# Shaping a minibinder against a bacterial MogA/MoaB protein

The target was a bacterial protein of the MogA/MoaB family, which is associated with molybdenum cofactor biosynthesis. Its site combined helix, strand and loop, with acidic side chains around a hydrophobic patch.

Target sequence: MNEPITFAIITCSDTRSMKEDTAGAALEQLIADNGWICLDHVVVRDERPLIGDAIVRACDELNADIVLTCGGSGLSLRDVTPDATQDVCDRNVPGIAEAMRAHSLAITPYAMLSRALCMQRGRHIVINLPGSEKAARENWDGVVAALPHAVKMMGGGGH

The starting design, an 80-residue minibinder: GEEEEETVEEAEELVEEVLEDPESTKRLLYAARRLRKQLNKRKNGEAKDPAHNFLEIKLYFEFLKQQVAKHRKELAEERQ

The two are predicted to dock like this:
Amino acid sequence: MNEPITFAIITCSDTRSMKEDTAGAALEQLIADNGWICLDHVVVRDERPLIGDAIVRACDELNADIVLTCGGSGLSLRDVTPDATQDVCDRNVPGIAEAMRAHSLAITPYAMLSRALCMQRGRHIVINLPGSEKAARENWDGVVAALPHAVKMMGGGGH
Amino acid sequence: GEEEEETVEEAEELVEEVLEDPESTKRLLYAARRLRKQLNKRKNGEAKDPAHNFLEIKLYFEFLKQQVAKHRKELAEERQ
Repeated sequence: MNEPITFAIITCSDTRSMKEDTAGAALEQLIADNGWICLDHVVVRDERPLIGDAIVRACDELNADIVLTCGGSGLSLRDVTPDATQDVCDRNVPGIAEAMRAHSLAITPYAMLSRALCMQRGRHIVINLPGSEKAARENWDGVVAALPHAVKMMGGGGH
Repeated sequence: GEEEEETVEEAEELVEEVLEDPESTKRLLYAARRLRKQLNKRKNGEAKDPAHNFLEIKLYFEFLKQQVAKHRKELAEERQ
């Protein structure tokens, strides 16, 4: 009765190509290692409407359970991923963002500078992850254990 | 092994069936393209770890079969 959890990965970067997206590639591997499915992995520029459109497509067209963004969660004026997420999502999930930050603070005090969010769009969860491979893995480690239960609570993880 | 090659052949057939079917949803097309990517890595000798690549082929093949079955059930319900 269990369908695997499905994901989409959206890397937000003005400078990285798909080949250079080591964070996105690592997340694809982590998803597969858990027996989960990555339906799509794209790289979009750090443009608020492009990021929002990519999130909407991943939720509404692909029907991914979880959308992961990589990059654009810092303090640069080009870092607009949390703002794009808020534009297209309905409800904040502050506990997930808090858990990621708490986990990362044990590693570096600079985690306090993250603007990363977790939000719902309907029955889809959108999580902002950092753009570096190391930081993306660390943030994933902070929340991965909760993801099956979160999807089950939304009713999107069944068969 | 012979069982692995049979799985690969069946997966290739299902991918073609899904990609050629005008009733396929975007979700089915994306799932089929993901499986095709793994099959191409095997065919082209590009997989760093062939055993792991085969496990991914099996994972995506089982998912695609599940999604096709769900789609056919939904179509049957719409046509009532």

All structures and binding verdicts here were predicted from modelled interfaces, and none was measured.

The binder's second helix initially faced target E28, the C38 to D40 stretch and the E61 to N63 stretch. Its third helix ran from target Q29 past I37 to E3. Each round made swaps in the binder and compared the result with the incumbent, the best design so far.

## Round 1: R27->Y + R34->Q

R27->Y + R34->Q scored far below the starting design. Binder R27 had hydrogen-bonded to the backbone of target L62 and N63, whereas tyrosine only rested against them and L39. Glutamine kept R34's backbone bond to target C38 but lost its salt bridge to E28. Binder K37 took up that bridge, yet giving up both arginines apparently cost more than was recovered.

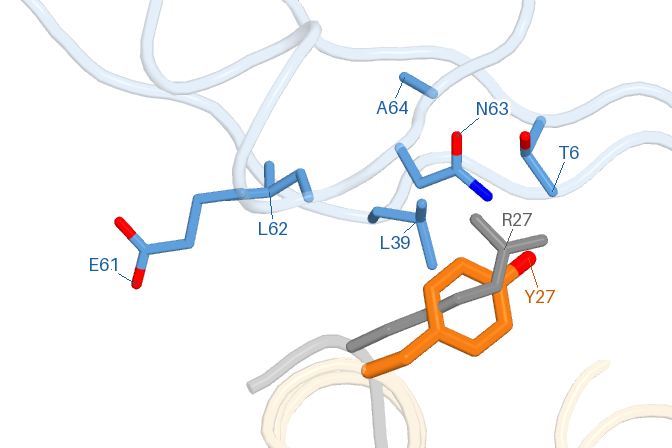
R27->Y beside target L39, L62 and N63, with the old side chain gray, the new one orange and target residues blue. Only one of the repeated predictions is pictured each time, with dashes for its possible hydrogen bonds; only those that persist from model to model count as bonds in the text.

## Round 2: R34->H + Q66->R

With R34->H + Q66->R, predicted affinity decreased sharply. The shorter histidine only grazed target E28 and lost arginine's contacts with C38 and L39, which binder Y30 picked up while leaving L62. Binder R66, despite its complementary charge, hardly reached target E3.

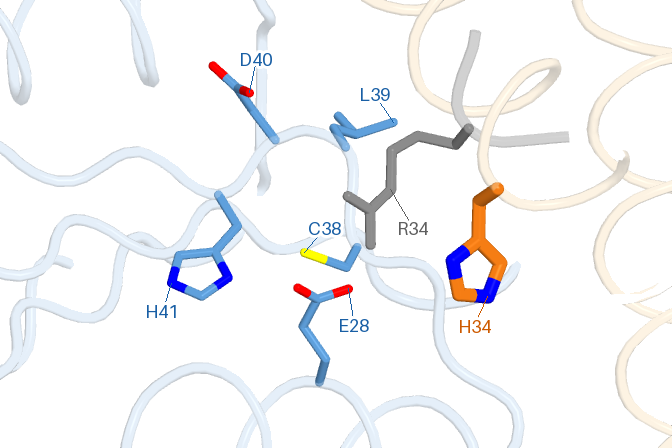
R34->H near target E28, C38 and L39.

## Round 3: Y60->H + F63->V

Y60->H + F63->V ranked much lower, and no reliable complex emerged. Binder F63 had covered target P4, T6, I37 and L39, while Y60 lay against I37 and hydrogen-bonded to the C38 backbone. Shrinking both probably left this largely hydrophobic surface poorly covered.

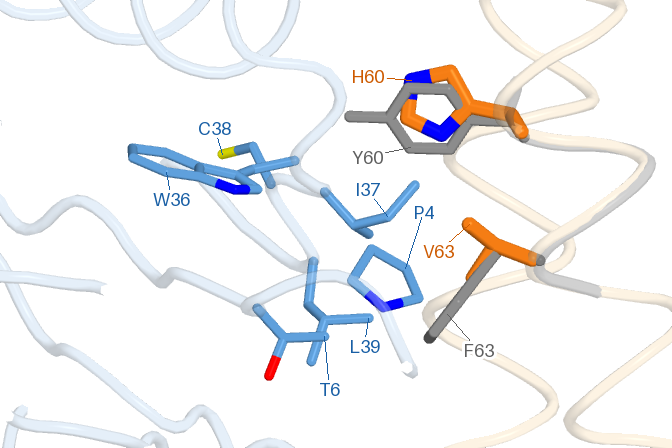
Y60->H + F63->V overlaid on the earlier pose, near target P4, I37 and L39.

## Round 4: K37->R + K73->A

K37->R + K73->A came out ahead in the prediction and became the incumbent. Binder K37 had only brushed target E28, but arginine formed a salt bridge with it, plausibly helped by its longer reach and broad charged tip. Binder position 73 had no lasting target contact before or after. The bridge was the likelier explanation, though neither swap was tested alone.

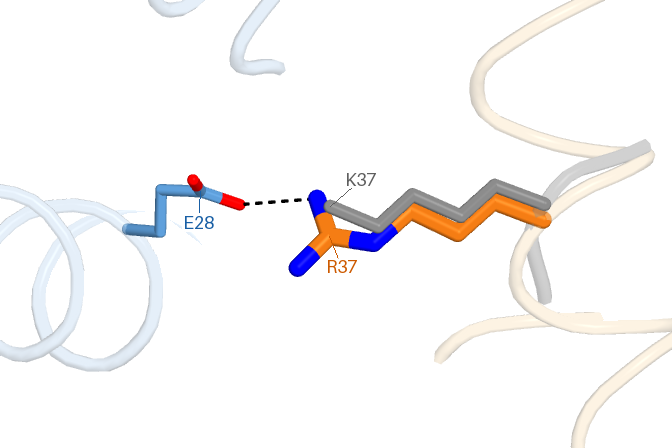
K37->R beside target E28.

## Round 5: R27->F + Q66->K

R27->F + Q66->K was predicted to impair binding severely, leaving the docking uncertain. Phenylalanine could not donate the hydrogen bonds that binder R27 made to the backbone of target L62 and N63. Binder Q66 had only skimmed target E3 and P4, so suspicion fell mainly on position 27.

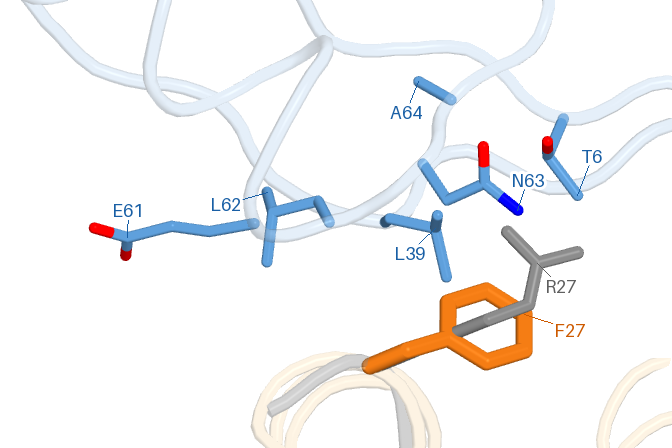
R27->F overlaid on the earlier pose, near target L39, L62 and N63.

## Round 6: F63->D + K70->F

The pair F63->D + K70->F fell far behind in the prediction, with no trustworthy placement. Aspartate brought a charge where the binder's ring had covered target P4, I37 and L39. Phenylalanine, meanwhile, removed the charge that paired binder K70 with target E3. Either mismatch could have been responsible.

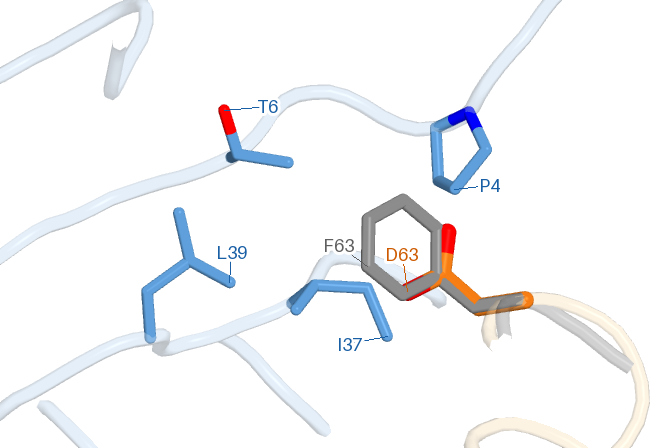
F63->D overlaid on the earlier pose, near target P4, T6, I37 and L39.

## Round 7: Y30->A + R34->M

Predicted affinity increased with Y30->A + R34->M, and both swaps joined R37 and A73 in the new incumbent. Alanine kept binder Y30's contact with target L62 but let go of D40. Methionine gave up R34's salt bridge and backbone bond, settling along target C38, L39 and D40.

With binder R37 already paired to target E28, a second arginine may have been dispensable. A flexible, nonpolar chain could suit this stretch better than the earlier glutamine or histidine, perhaps using room that tyrosine had vacated. The two swaps shared the credit.

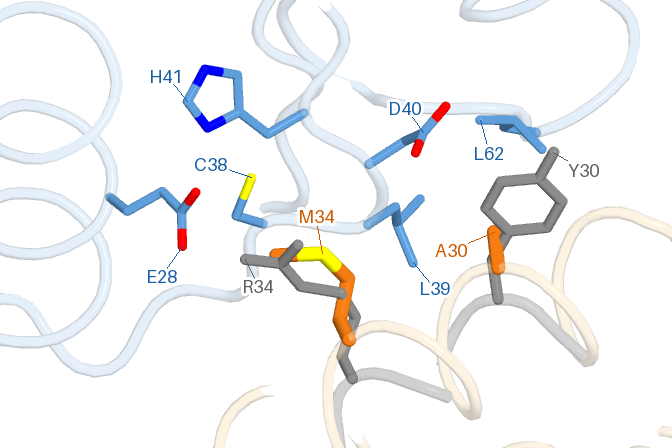
Y30->A + R34->M near target C38, L39, D40 and L62.

## Round 8: N44->D + H52->F

N44->D + H52->F scored well below the new incumbent and could not be docked with confidence. Binder H52 had hydrogen-bonded to target Q29 and D33, which a phenyl ring cannot do. Binder N44 had no persistent contact, although an added negative charge might also have been unwelcome near this acidic site.

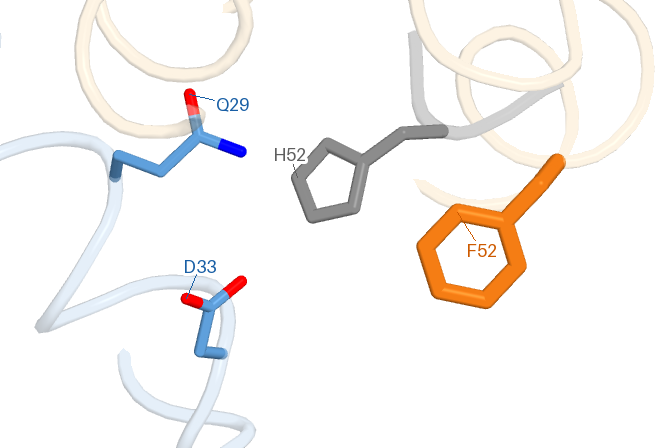
H52->F overlaid on the earlier pose, near target Q29 and D33.

## Round 9: R27->W + Y60->G

For R27->W + Y60->G the ranking was far lower, and the binding arrangement was unresolved. Rigid tryptophan was probably a poor substitute for binder R27's reach to the target L62 and N63 backbone. Glycine removed the side chain that met target I37 and C38, and may also have loosened the binder's third helix.

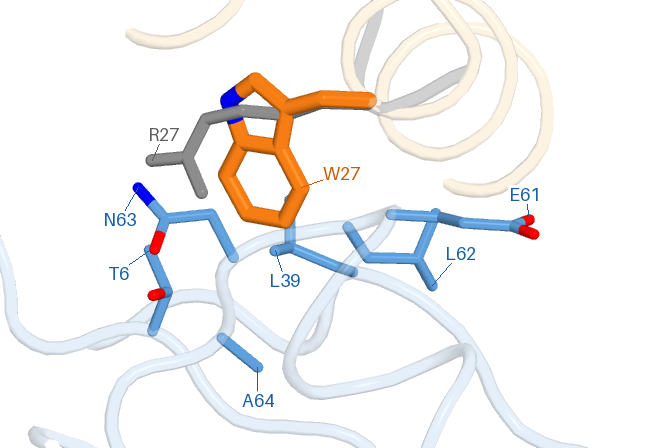
R27->W overlaid on the earlier pose, near target L39, L62 and N63.

## Round 10: R37->K + L59->Q

A steep drop in predicted affinity followed R37->K + L59->Q, with no dependable pose. Binder L59 had nestled against target A32, G35 and I37, a surface with little to offer a polar amide. Lysine had been tolerated at binder position 37 in the starting design, but R34 had then been present to pair with target E28. Both swaps may therefore have mattered.

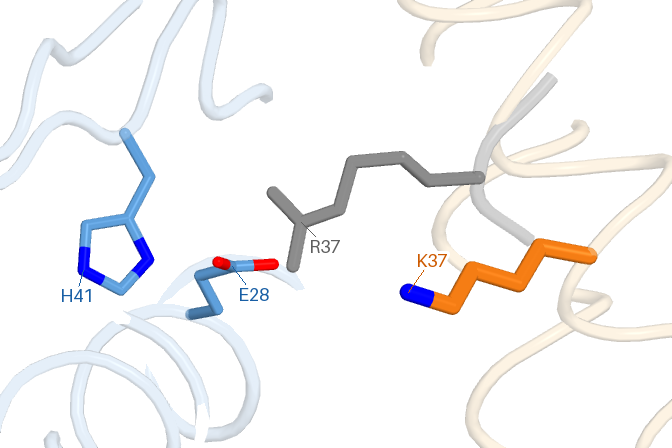
R37->K overlaid on the earlier pose, near target E28 and H41.

## Round 11: R37->F + L59->E

R37->F + L59->E also ranked far lower, without a convincing complex. Phenylalanine could not replace binder R37's salt bridge to target E28. Glutamate put a charge where leucine had met target A32, G35 and I37, and burying it there would probably be costly.

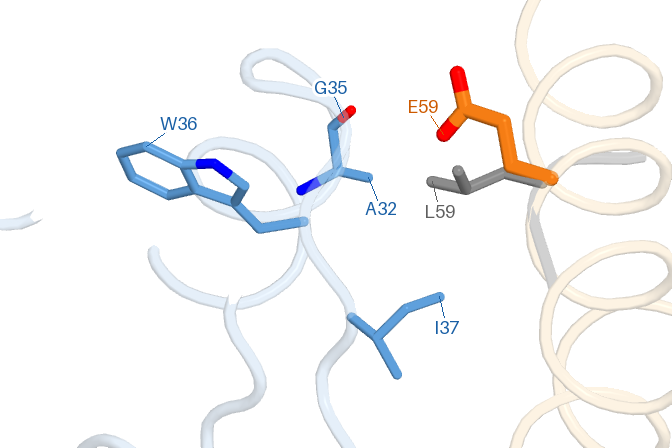
L59->E overlaid on the earlier pose, near target A32, G35 and I37.

## Round 12: Q38->E + E78->A

Q38->E + E78->A scored about level with the incumbent, which stayed in place. Binder Q38 had been only fleetingly close to target E28, and glutamate made no regular contact. Binder position 78 stayed out of the interface throughout, consistent with the lack of effect.

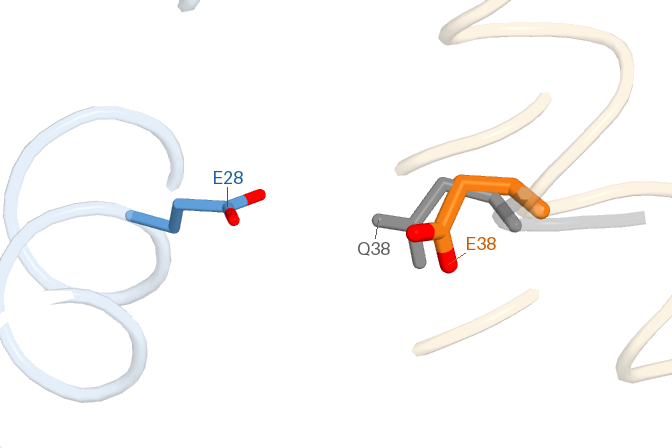
Q38->E near target E28.

## Round 13: K26->Y + L59->I

K26->Y + L59->I came out behind in the prediction, plainly but not drastically. Tyrosine lay against target R57, E61 and L62, but gave up binder K26's salt bridge to E61. Isoleucine, which branches nearer the backbone than leucine, only skimmed target A32 and G35 through I37. Binder A30 also lost target L62, and binder H52 its bond to target Q29, suggesting a looser fit overall.

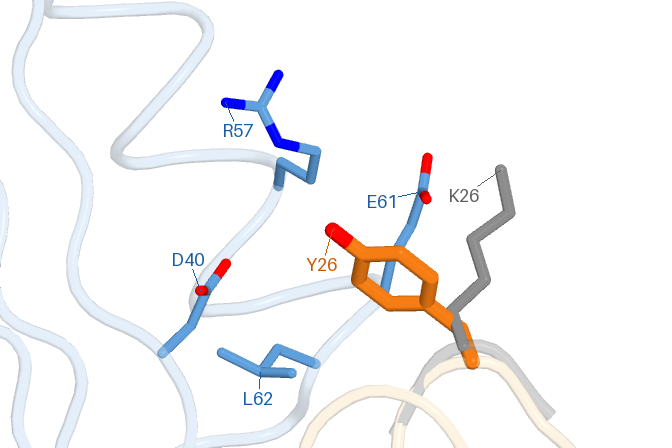
K26->Y near target R57, E61 and L62.

## Round 14: H52->Y + Y60->V

H52->Y + Y60->V left predicted affinity essentially unchanged and was not carried forward. Binder Y52 still hydrogen-bonded to target D33, bonded to the backbone of Q29 and D33, and leaned on Q29, a polar role unavailable to the earlier phenylalanine. Binder V60 scarcely met target I37 and lost the C38 bond, while binder E56 slipped off target A32. Gains and losses may have cancelled, or Y60 may have mattered less than its contacts suggested.

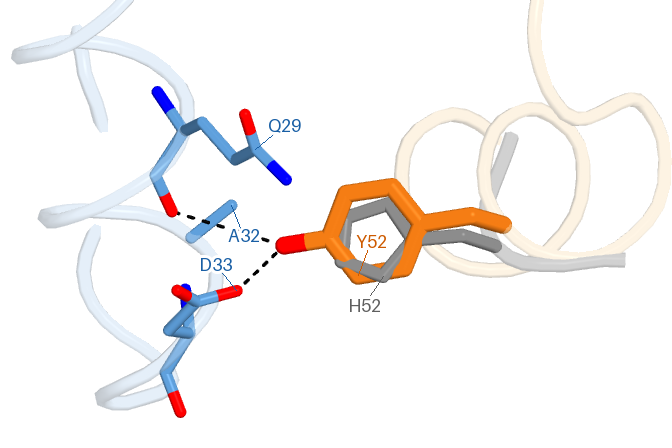
H52->Y beside target Q29, A32 and D33.

## Round 15: K26->R + R27->F

K26->R + R27->F was predicted to impair binding greatly. Binder R26 preserved the salt bridge to target E61, though not lysine's packing. Binder F27 retained only target L39, losing the backbone bonds to L62 and N63. Binder A30 and F63 also lost hold of target L62 and L39, respectively. Once more, the arginine at position 27 looked hard to replace.

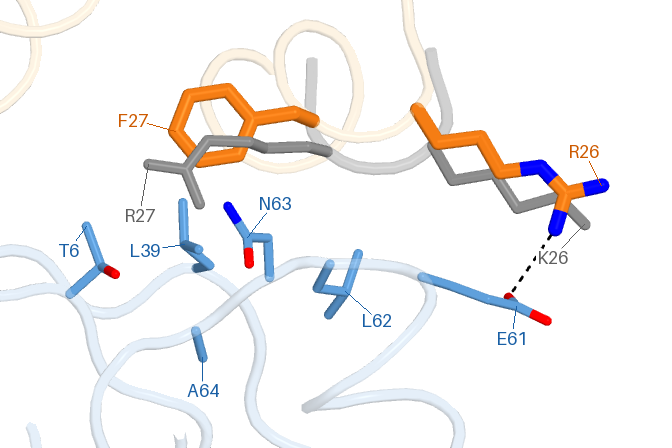
K26->R + R27->F near target L39, E61, L62 and N63.

## Round 16: R27->G + F63->M

The variant R27->G + F63->M scored far below the incumbent, and its position on the target was uncertain. Glycine had no side chain to reach target L62 and N63. Methionine stayed hydrophobic but lacked the flat ring that had spanned target P4, T6, I37 and L39. Alongside so drastic a partner, its own effect could not be judged.

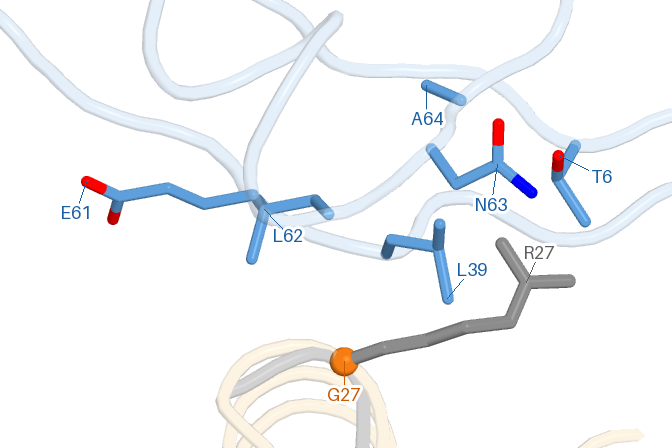
R27->G overlaid on the earlier pose, near target L39, L62 and N63.

## Round 17: K26->L + L59->N

With K26->L + L59->N, the design ranked much lower. Neither new residue held a stable target contact, so the salt bridge to target E61 and the packing on A32, G35 and I37 both vanished. Binder H52 lost its bonds to target Q29 and D33, and binder R27 its packing on target L62. Losses on both helices suggested that the binder had shifted.

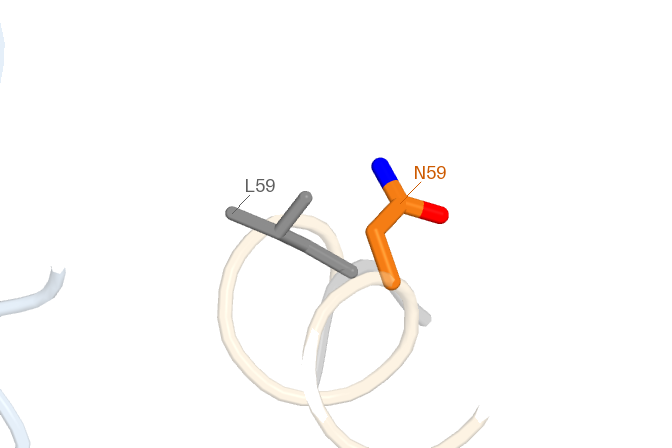
L59->N with the old binder overlaid on the new pose, and no target residue close enough to draw.

## Round 18: L59->V + K70->E

L59->V + K70->E came out far behind in the prediction. The shorter valine only grazed target G35 and I37 and no longer reached A32. Glutamate replaced binder K70's salt bridge with a like charge beside target E3, presumably turning attraction into repulsion. Binder A30 also lost contact with target L62.

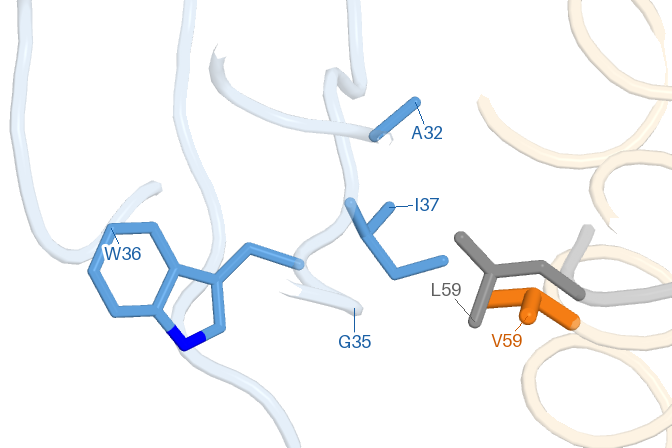
L59->V near target A32, G35 and I37.

## The best design

The round 7 design, carrying Y30->A + R34->M + K37->R + K73->A, was the overall best. It ranked far above the start, with a confidently predicted interface.

Its sequence: GEEEEETVEEAEELVEEVLEDPESTKRLLAAARMLRRQLNKRKNGEAKDPAHNFLEIKLYFEFLKQQVAKHRAELAEERQ

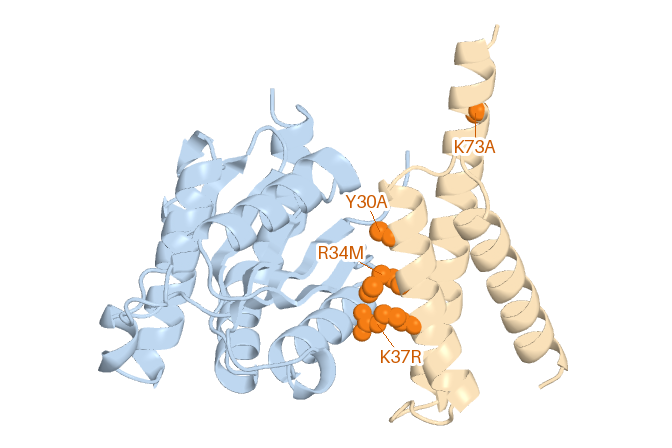
The whole final complex, with the target pale blue, the binder pale orange and side chains that differ from the start as orange spheres.

## What this target wanted

Because swaps came in pairs, each positional preference remained an inference. At the center, the predictions favored nonpolar binder side chains that fitted closely: L59 on target A32, G35 and I37, and F63 across target P4, T6, I37 and L39. They also favored a small A30 together with a flexible M34 along target C38 to D40.

Around that center, they favored positive charges facing acids: binder K26 at target E61, binder R37 at target E28 and binder K70 at target E3. Binder R27 supplied hydrogen bonds to the backbone of target L62 and N63. Binder position 52 suited a ring able to hydrogen-bond to target Q29 and D33, while Y60 proved replaceable by valine when Y52 accompanied it.

The predictions argued against aromatics or glycine at binder position 27, polar or beta-branched residues at 59, small or charged residues at 63, and the loss or reversal of the charges that met the target's glutamates, unless a neighbor already covered the same acid.